Interviewer: How does a binder cover a greasy patch bordered by acidic side chains and an exposed strand?

Designer: That is the problem at this site on TsaE, a tRNA threonylcarbamoyladenosine biosynthesis protein from Actinomycetota. Burying hydrocarbon is favorable, but stripping water from charges is costly. All structures and binding effects here come from computation, not measurement.

Interviewer: The target sequence is: MNLFASSPIVTREIAAVVASYLRLGDTVVLAGEMGAGKTQLAQGICTALGVTDPVTSPTFNLVHSYAGNDATVYHADLYRLKNTDEIADLALEEFSQQGGIVLIEWGDVGDDIIGEHLEIRISLGEEDEARDIEIRAVGKRWELRWPRLVSATKSFASTDAEWDDL

Our 83-residue minibinder starts as: PKTYELDPEKYAKMSDEEFLELGRKMFEEDLNGKPNYGGVFAIMIIARLAEKYDHLSPEERKKAVKEFAKKALEMLKEVKAKQ

Here is the predicted structure of the unmutated complex.
Amino acid sequence: MNLFASSPIVTREIAAVVASYLRLGDTVVLAGEMGAGKTQLAQGICTALGVTDPVTSPTFNLVHSYAGNDATVYHADLYRLKNTDEIADLALEEFSQQGGIVLIEWGDVGDDIIGEHLEIRISLGEEDEARDIEIRAVGKRWELRWPRLVSATKSFASTDAEWDDL
Amino acid sequence: PKTYELDPEKYAKMSDEEFLELGRKMFEEDLNGKPNYGGVFAIMIIARLAEKYDHLSPEERKKAVKEFAKKALEMLKEVKAKQ
């Protein structure tokens, strides 16, 4: 789905809606260039999950662990991974299901690098504070949740996404 | 709130067996008695694979990742069996 955020406040509102559909064992990949708003998305998700700690972008060499209301949130910024297969994804899924939600900030994530995940890609819009947000569900975990998420985010839908194009 | 240090170069220089033993110790040494290190070790796996195999072709990386993932899943089964 394609969404539009006119400001960082709206970016965090979109992130909060997404967070309301997250379950234990979910992985969320936050994709986009440096300065696009990945940390704003992470802050919105963490706040909505009940995290009261300051949420800042981890440096590459750190993993932050935050206590949320119902889940621990693991927040990392991983720089460029080339395409990997679903096998690494399986290992990640098995290890992450120990009662957490994994947020990965990733500048250049390729398809199928992580198994079942939600990908949120954020890019600069036409105005300084505006952002274009693309959300994709990878795998079957989102089959029942995806239509509900689309409905819940409809008020943010991009006008480009509503055009009669391809 | 807890912070964990990633060192992809260190992890990449370790053998698969050495790295997986680190993961096993993390599960056994949970400071709060909570089985929540899985998320951290999963991120460490990604960081190691990214560093260790970045120079390989996609086909070579797929094979190497598959071989590692088999060992990692076997270690996880052993740890779960002790629980």
């Amino acid at each position: 789905m394609n969404l539009f955020a006119s400001s960082p406040i709206v970016t965090r509102e979109i992130a909060a809606v997404v967070a309301s559909y997250l379950r234990l064992g979910d992985t969320v990949v936050l994709a986009g260039e440096m300065g696009a708003g990945k940390t704003q998305l992470a802050q919105g998700i963490c706040t909505a999950l009940g995290v009261t700690d300051p949420v800042t972008s981890p440096t590459f060499n750190l993993v932050h662990s935050y206590a949320g209301n119902d889940a621990t949130v693991y927040h990392a910024d991983l720089y460029r991974l080339k395409n990997t297969d679903e096998i690494a994804d399986l290992a990640l899924e098995e290890f992450s299901q120990q009662g957490g939600i994994v947020l990965i900030e990733w500048g250049d994530v390729g398809d199928d690098i992580i198994g079942e995940h939600l990908e949120i890609r954020i890019s600069l819009g036409e105005e300084d504070e505006a952002r274009d947000i693309e959300i994709r569900a990878v795998g079957k975990r989102w089959e029942l949740r995806w239509p509900r998420l689309v409905s819940a985010t409809k008020s943010f839908a991009s006008t480009d996404a509503e055009w009669d194009d391809l | 709130p807890k912070t964990y240090e990633l060192d992809p170069e260190k992890y990449a220089k370790m053998s698969d067996e050495e790295f997986l033993e680190l993961g096993r110790k993390m599960f056994e040494e949970d400071l709060n008695g909570k089985p929540n290190y899985g998320g951290v070790f999963a991120i460490m796996i990604i960081a190691r694979l990214a560093e260790k195999y970045d120079h390989l072709s996609p086909e070579e990386r797929k094979k190497a990742v598959k071989e590692f993932a088999k060992k990692a899943l076997e270690m996880l089964k052993e740890v779960k069996a002790k629980q």

What does L6E+I46V do to the binder?

Designer: Loop residue L6 makes a backbone hydrogen bond with target N61 and touches V63; I46, in helix 3, meets target L92 and W106. The variant is predicted to bind more weakly. No reliable binding arrangement emerges, so lost hydrophobic packing is only a guess.

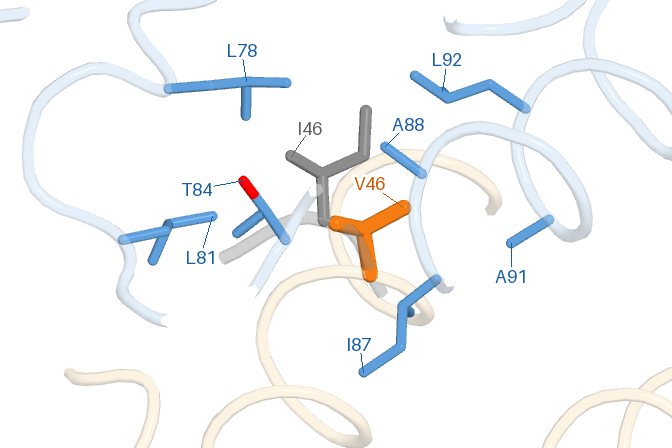
I46V near target I87 and L92, with the old side chain gray, the new one orange and target residues blue. In every panel, a dashed line is a polar contact in that particular model; the description keeps to bonds found in a majority of the models.

Interviewer: What about A69R?

Designer: A69, in helix 4, grazes target I87. The replacement is a predicted gain and becomes the incumbent, the design to beat. Arginine reaches target L90 and forms salt bridges with E93 and E94, so complementary charge probably helps.

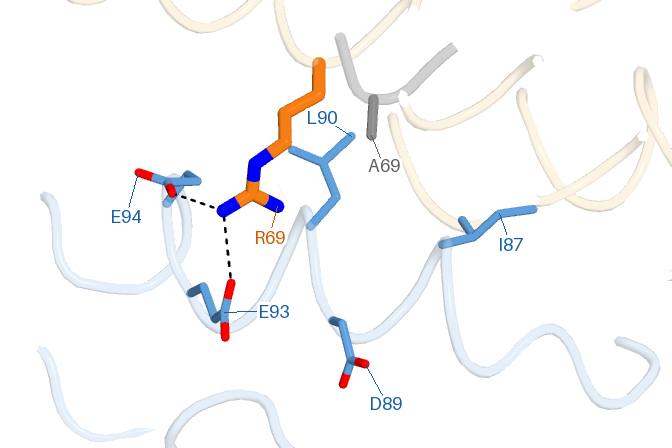
A69R beside target L90, E93 and E94.

Interviewer: And L6I+N36E?

Designer: L6 lies against target N61 and V63, while loop residue N36 hydrogen-bonds through its backbone to target Y74. This pair is predicted to bind more tightly, and both carry forward. I6 preserves leucine's contacts, E36 only brushes Y74, and binder P8 gains target F60. Neither replacement can take sole credit.

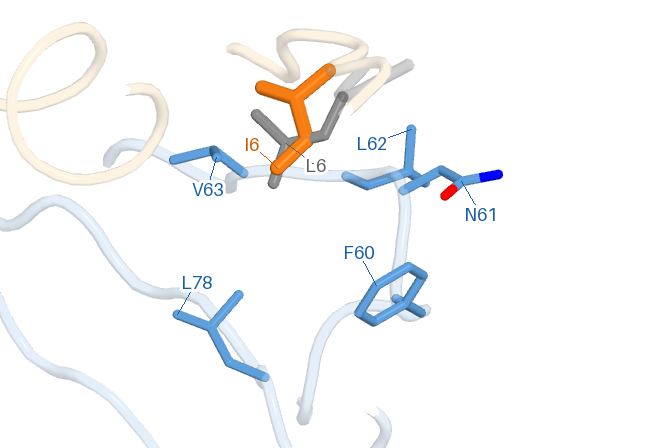
L6I beside target F60, N61 and V63.

Interviewer: How does E5H fare?

Designer: E5, on the binder's strand, rests against target L62. Predicted binding is essentially unchanged, so E5 stays. Histidine touches the same leucine, suggesting that charge matters little here.

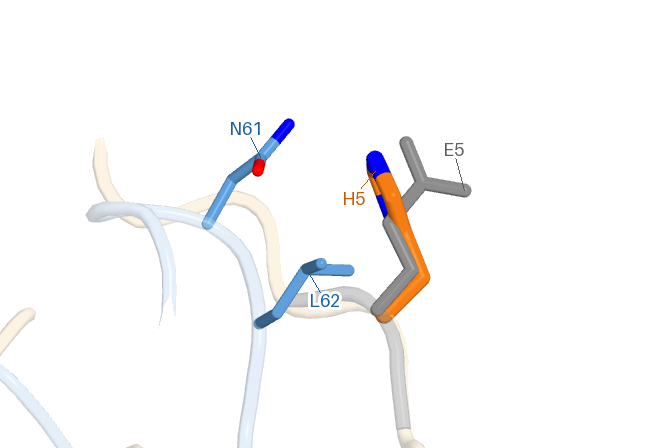
E5H with target N61 and L62.

Interviewer: What happens with I6L+G38A?

Designer: I6 contacts target N61 and V63; G38, in helix 3, skims target Y74, F95 and S96. The result is a predicted loss. Leucine retains those strand contacts and alanine reaches target Q98, but binder E5 and I45 each lose a contact. A subtle shift in fit may be responsible.

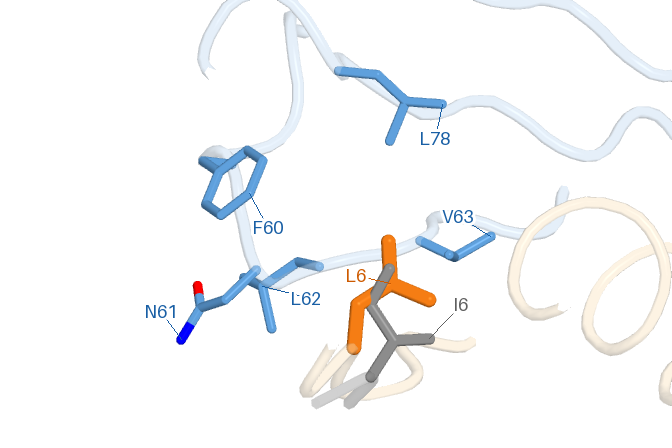
I6L near target N61 and V63.

Interviewer: And F27I?

Designer: F27, in helix 2, touches target F95 and Q98. The prediction hardly moves, and the incumbent stands. Isoleucine still meets F95, so an aromatic ring seems optional.

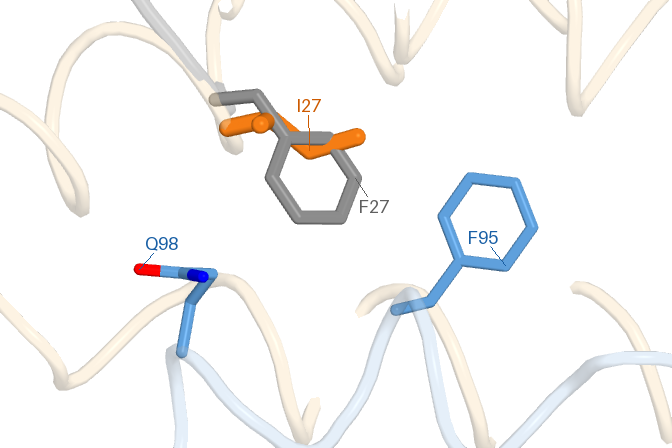
F27I beside target F95 and Q98.

Interviewer: What of A64S+R69A?

Designer: A64, in helix 4, has no lasting target contact. R69 now touches target D89 and L90, hydrogen-bonding to D89's backbone. Predicted binding is about level, and neither replacement is kept. Alanine still touches L90. Arginine's earlier salt bridges are already absent in this incumbent, which may explain the tolerance.

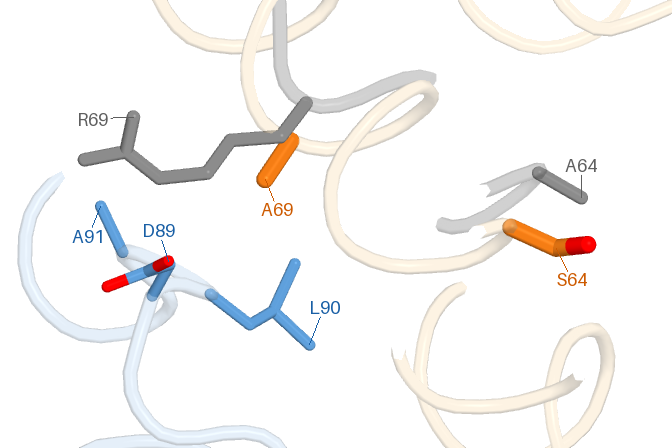
R69A and A64S with target D89, L90 and A91.

Interviewer: How about F41W+R69L?

Designer: F41, in helix 3, leans on target F95, and R69 has that bond to target D89. Together they are predicted to bind more weakly. Tryptophan keeps F95, leucine meets target A91, and binder I45 loses target L90 and L92. Either replacement might disturb the neighboring packing.

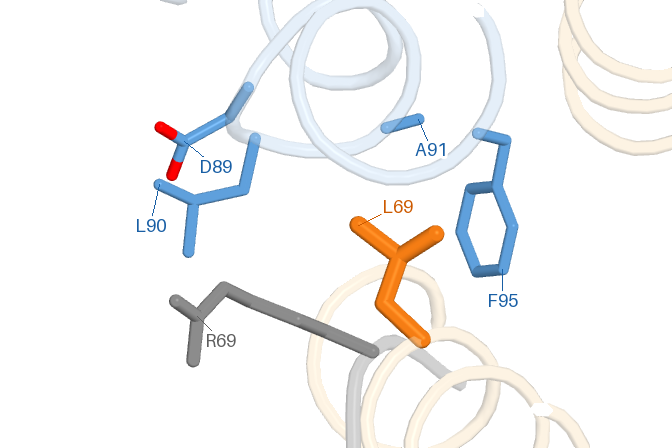
R69L near target D89, L90 and A91.

Interviewer: What does L49K+E51L do?

Designer: Both sit in helix 3, L49 against target I87 and L90, E51 just brushing target L81. This brings a predicted gain and a new incumbent. K49 hydrogen-bonds to target N83 and D85's backbone, forms a salt bridge with D85, and touches E86 and L90. L51 settles against L81. Plausibly, each suits its surroundings: an amine among polar groups, a hydrocarbon beside leucine.

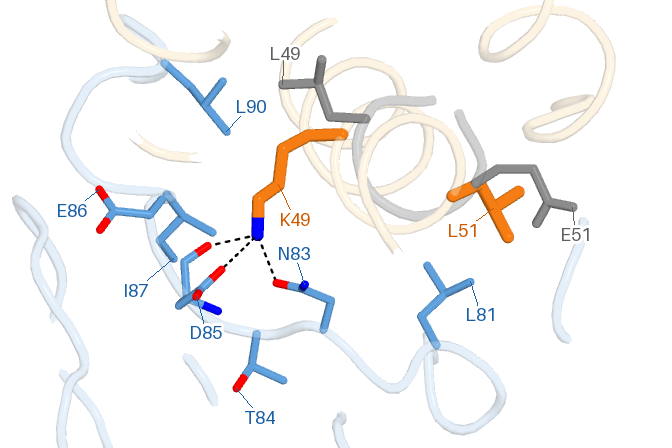
L49K and E51L with target L81, N83 and D85.

Interviewer: And G38Y+A50L?

Designer: G38 lightly touches target F95 and S96; A50, in the same helix, meets target L81. The variant is predicted to bind more weakly. Tyrosine contacts target F95 and Q98, and leucine adds L78 and W106. However, binder I46 loses W106 and K49 loses its backbone partner, so added bulk may displace better interactions.

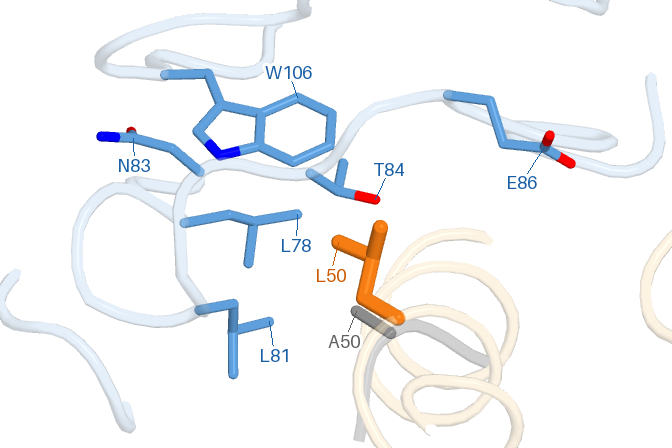
A50L among target L78, L81 and W106.

Interviewer: What follows from Y53R+R69Q?

Designer: Y53, in helix 3, grazes target N83, while R69 now rests on target D89 and A91. A predicted loss follows. R53 finds no steady partner and Q69 only skims the target loop, suggesting looser packing.

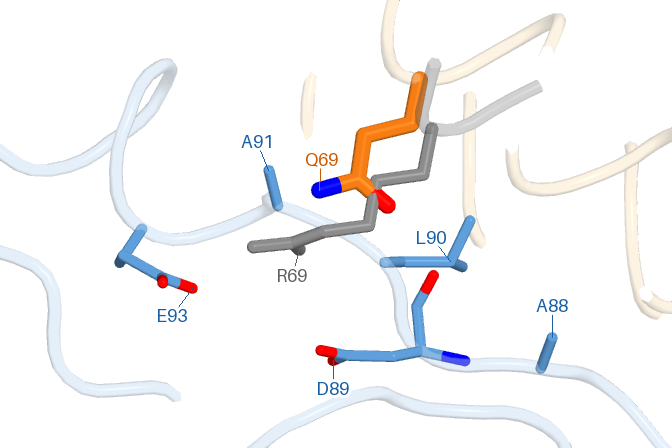
R69Q near target D89, L90 and A91.

Interviewer: How does K10E+K49L compare?

Designer: K10, in helix 1, has no regular target partner; K49 bonds to target N83 and D85. This is a predicted loss. E10 stays unengaged, and L49 touches target I87 and L90 but cannot make lysine's polar bonds, the likelier cause.

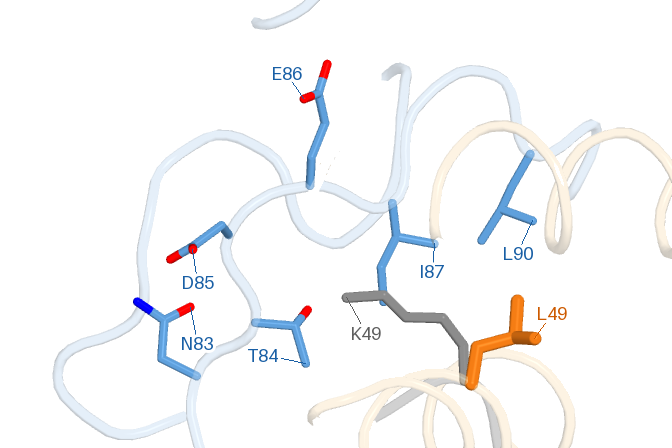
K49L beside target N83, D85, I87 and L90.

Interviewer: And A42M+L73M?

Designer: A42, in helix 3, sits against target L92, and L73, in helix 4, against target E94. The pair is predicted to bind far more weakly. M42 adds target T27, M73 shifts to target A91, and binder I46 loses target L78 and I104. Methionine at 42 may wedge the helix away, though its effect is not isolated.

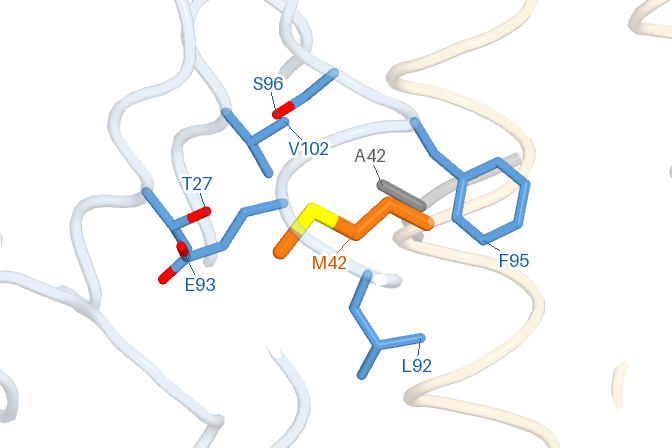
A42M with target T27 and L92.

Interviewer: What about R69H alone?

Designer: R69 lies along target D89 and A91. The predicted loss is large. Histidine meets target L90 instead, while binder A42, I45 and I46 lose hydrophobic contacts. Since alanine is tolerated in an earlier pairing, an awkwardly fitting ring seems likelier than lost charge alone.

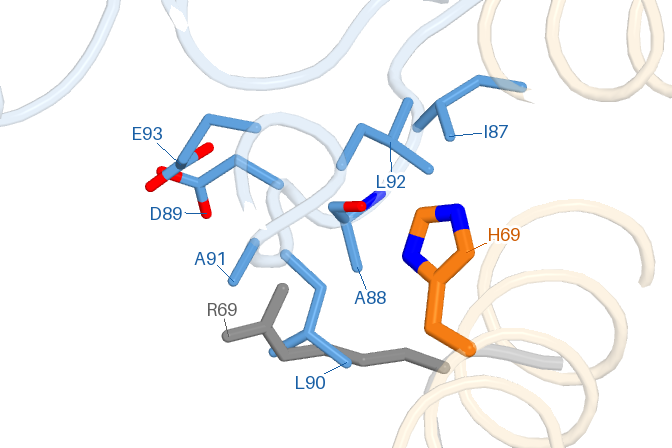
R69H among target D89, L90 and A91.

Interviewer: And P1I+V65T?

Designer: The terminal P1 touches target D53 and Y66; V65, in helix 4, touches target D89 and L90. This variant is predicted to bind more weakly. I1 keeps proline's partners, while T65 meets target E86 and L90. A hydroxyl against leucine may be unfavorable, but the contacts don't settle it.

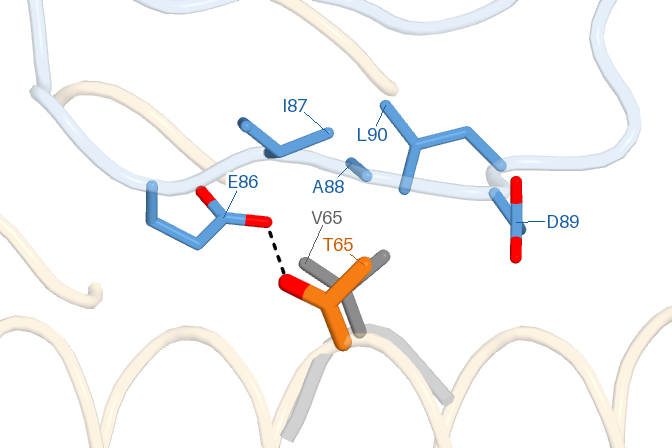
V65T near target E86, D89 and L90.

Interviewer: What does R69N+K80A give?

Designer: R69 contacts target D89 and A91, and K80, in helix 4, forms a salt bridge with target E94. It gives a predicted loss. Asparagine hydrogen-bonds to D89, but A80 has no steady contact. Perhaps the new bond cannot repay the missing bridge and packing lost elsewhere.

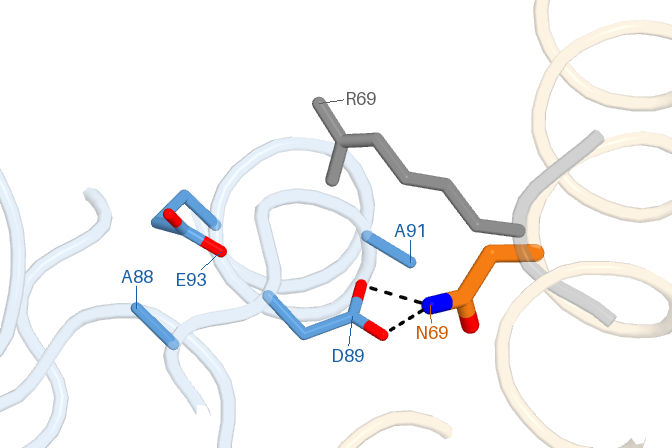
R69N beside target D89 and A91.

Interviewer: Which design comes out best?

Designer: The one carrying L6I+N36E+L49K+E51L+A69R, predicted to bind far more tightly than the start, with a confidently modelled interface.

Its sequence is: PKTYEIDPEKYAKMSDEEFLELGRKMFEEDLNGKPEYGGVFAIMIIARKALKYDHLSPEERKKAVKEFRKKALEMLKEVKAKQ

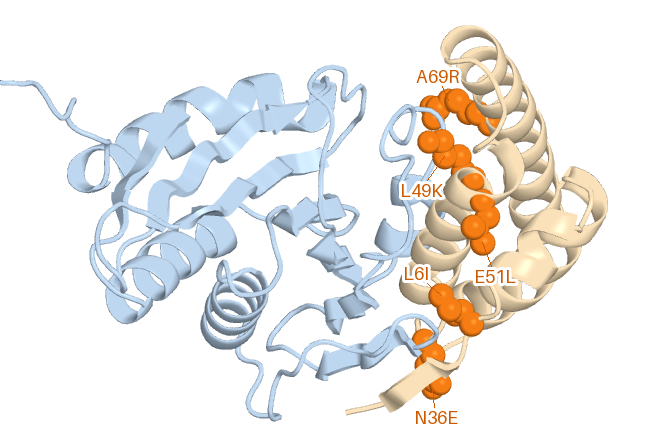
The final complex, target pale blue and binder pale orange, with side chains that differ from the start as orange spheres.

Interviewer: So what does this target want from a binder?

Designer: The predictions favor backbone pairing of binder K2, Y4 and I6 with target S65, V63 and N61, beside a hydrophobic core. There, binder I43 and I46 cover the target's sheet, while F41, I45, A72, M75 and L76 surround target F95. Nonpolar binder L51 and V65 meet target L81 and L90.

At the acidic rim, they favor long, positive side chains: binder K49 and R61 by target D85, and K80 by target E94. Arginine suits binder position 69, though its benefit depends on context, and histidine there is best avoided. With the caution that the evidence comes from paired replacements, they also favor keeping binder positions 38, 42 and 50 small, and 6 and 65 nonpolar. Extra contacts from bulkier residues need not mean tighter predicted binding.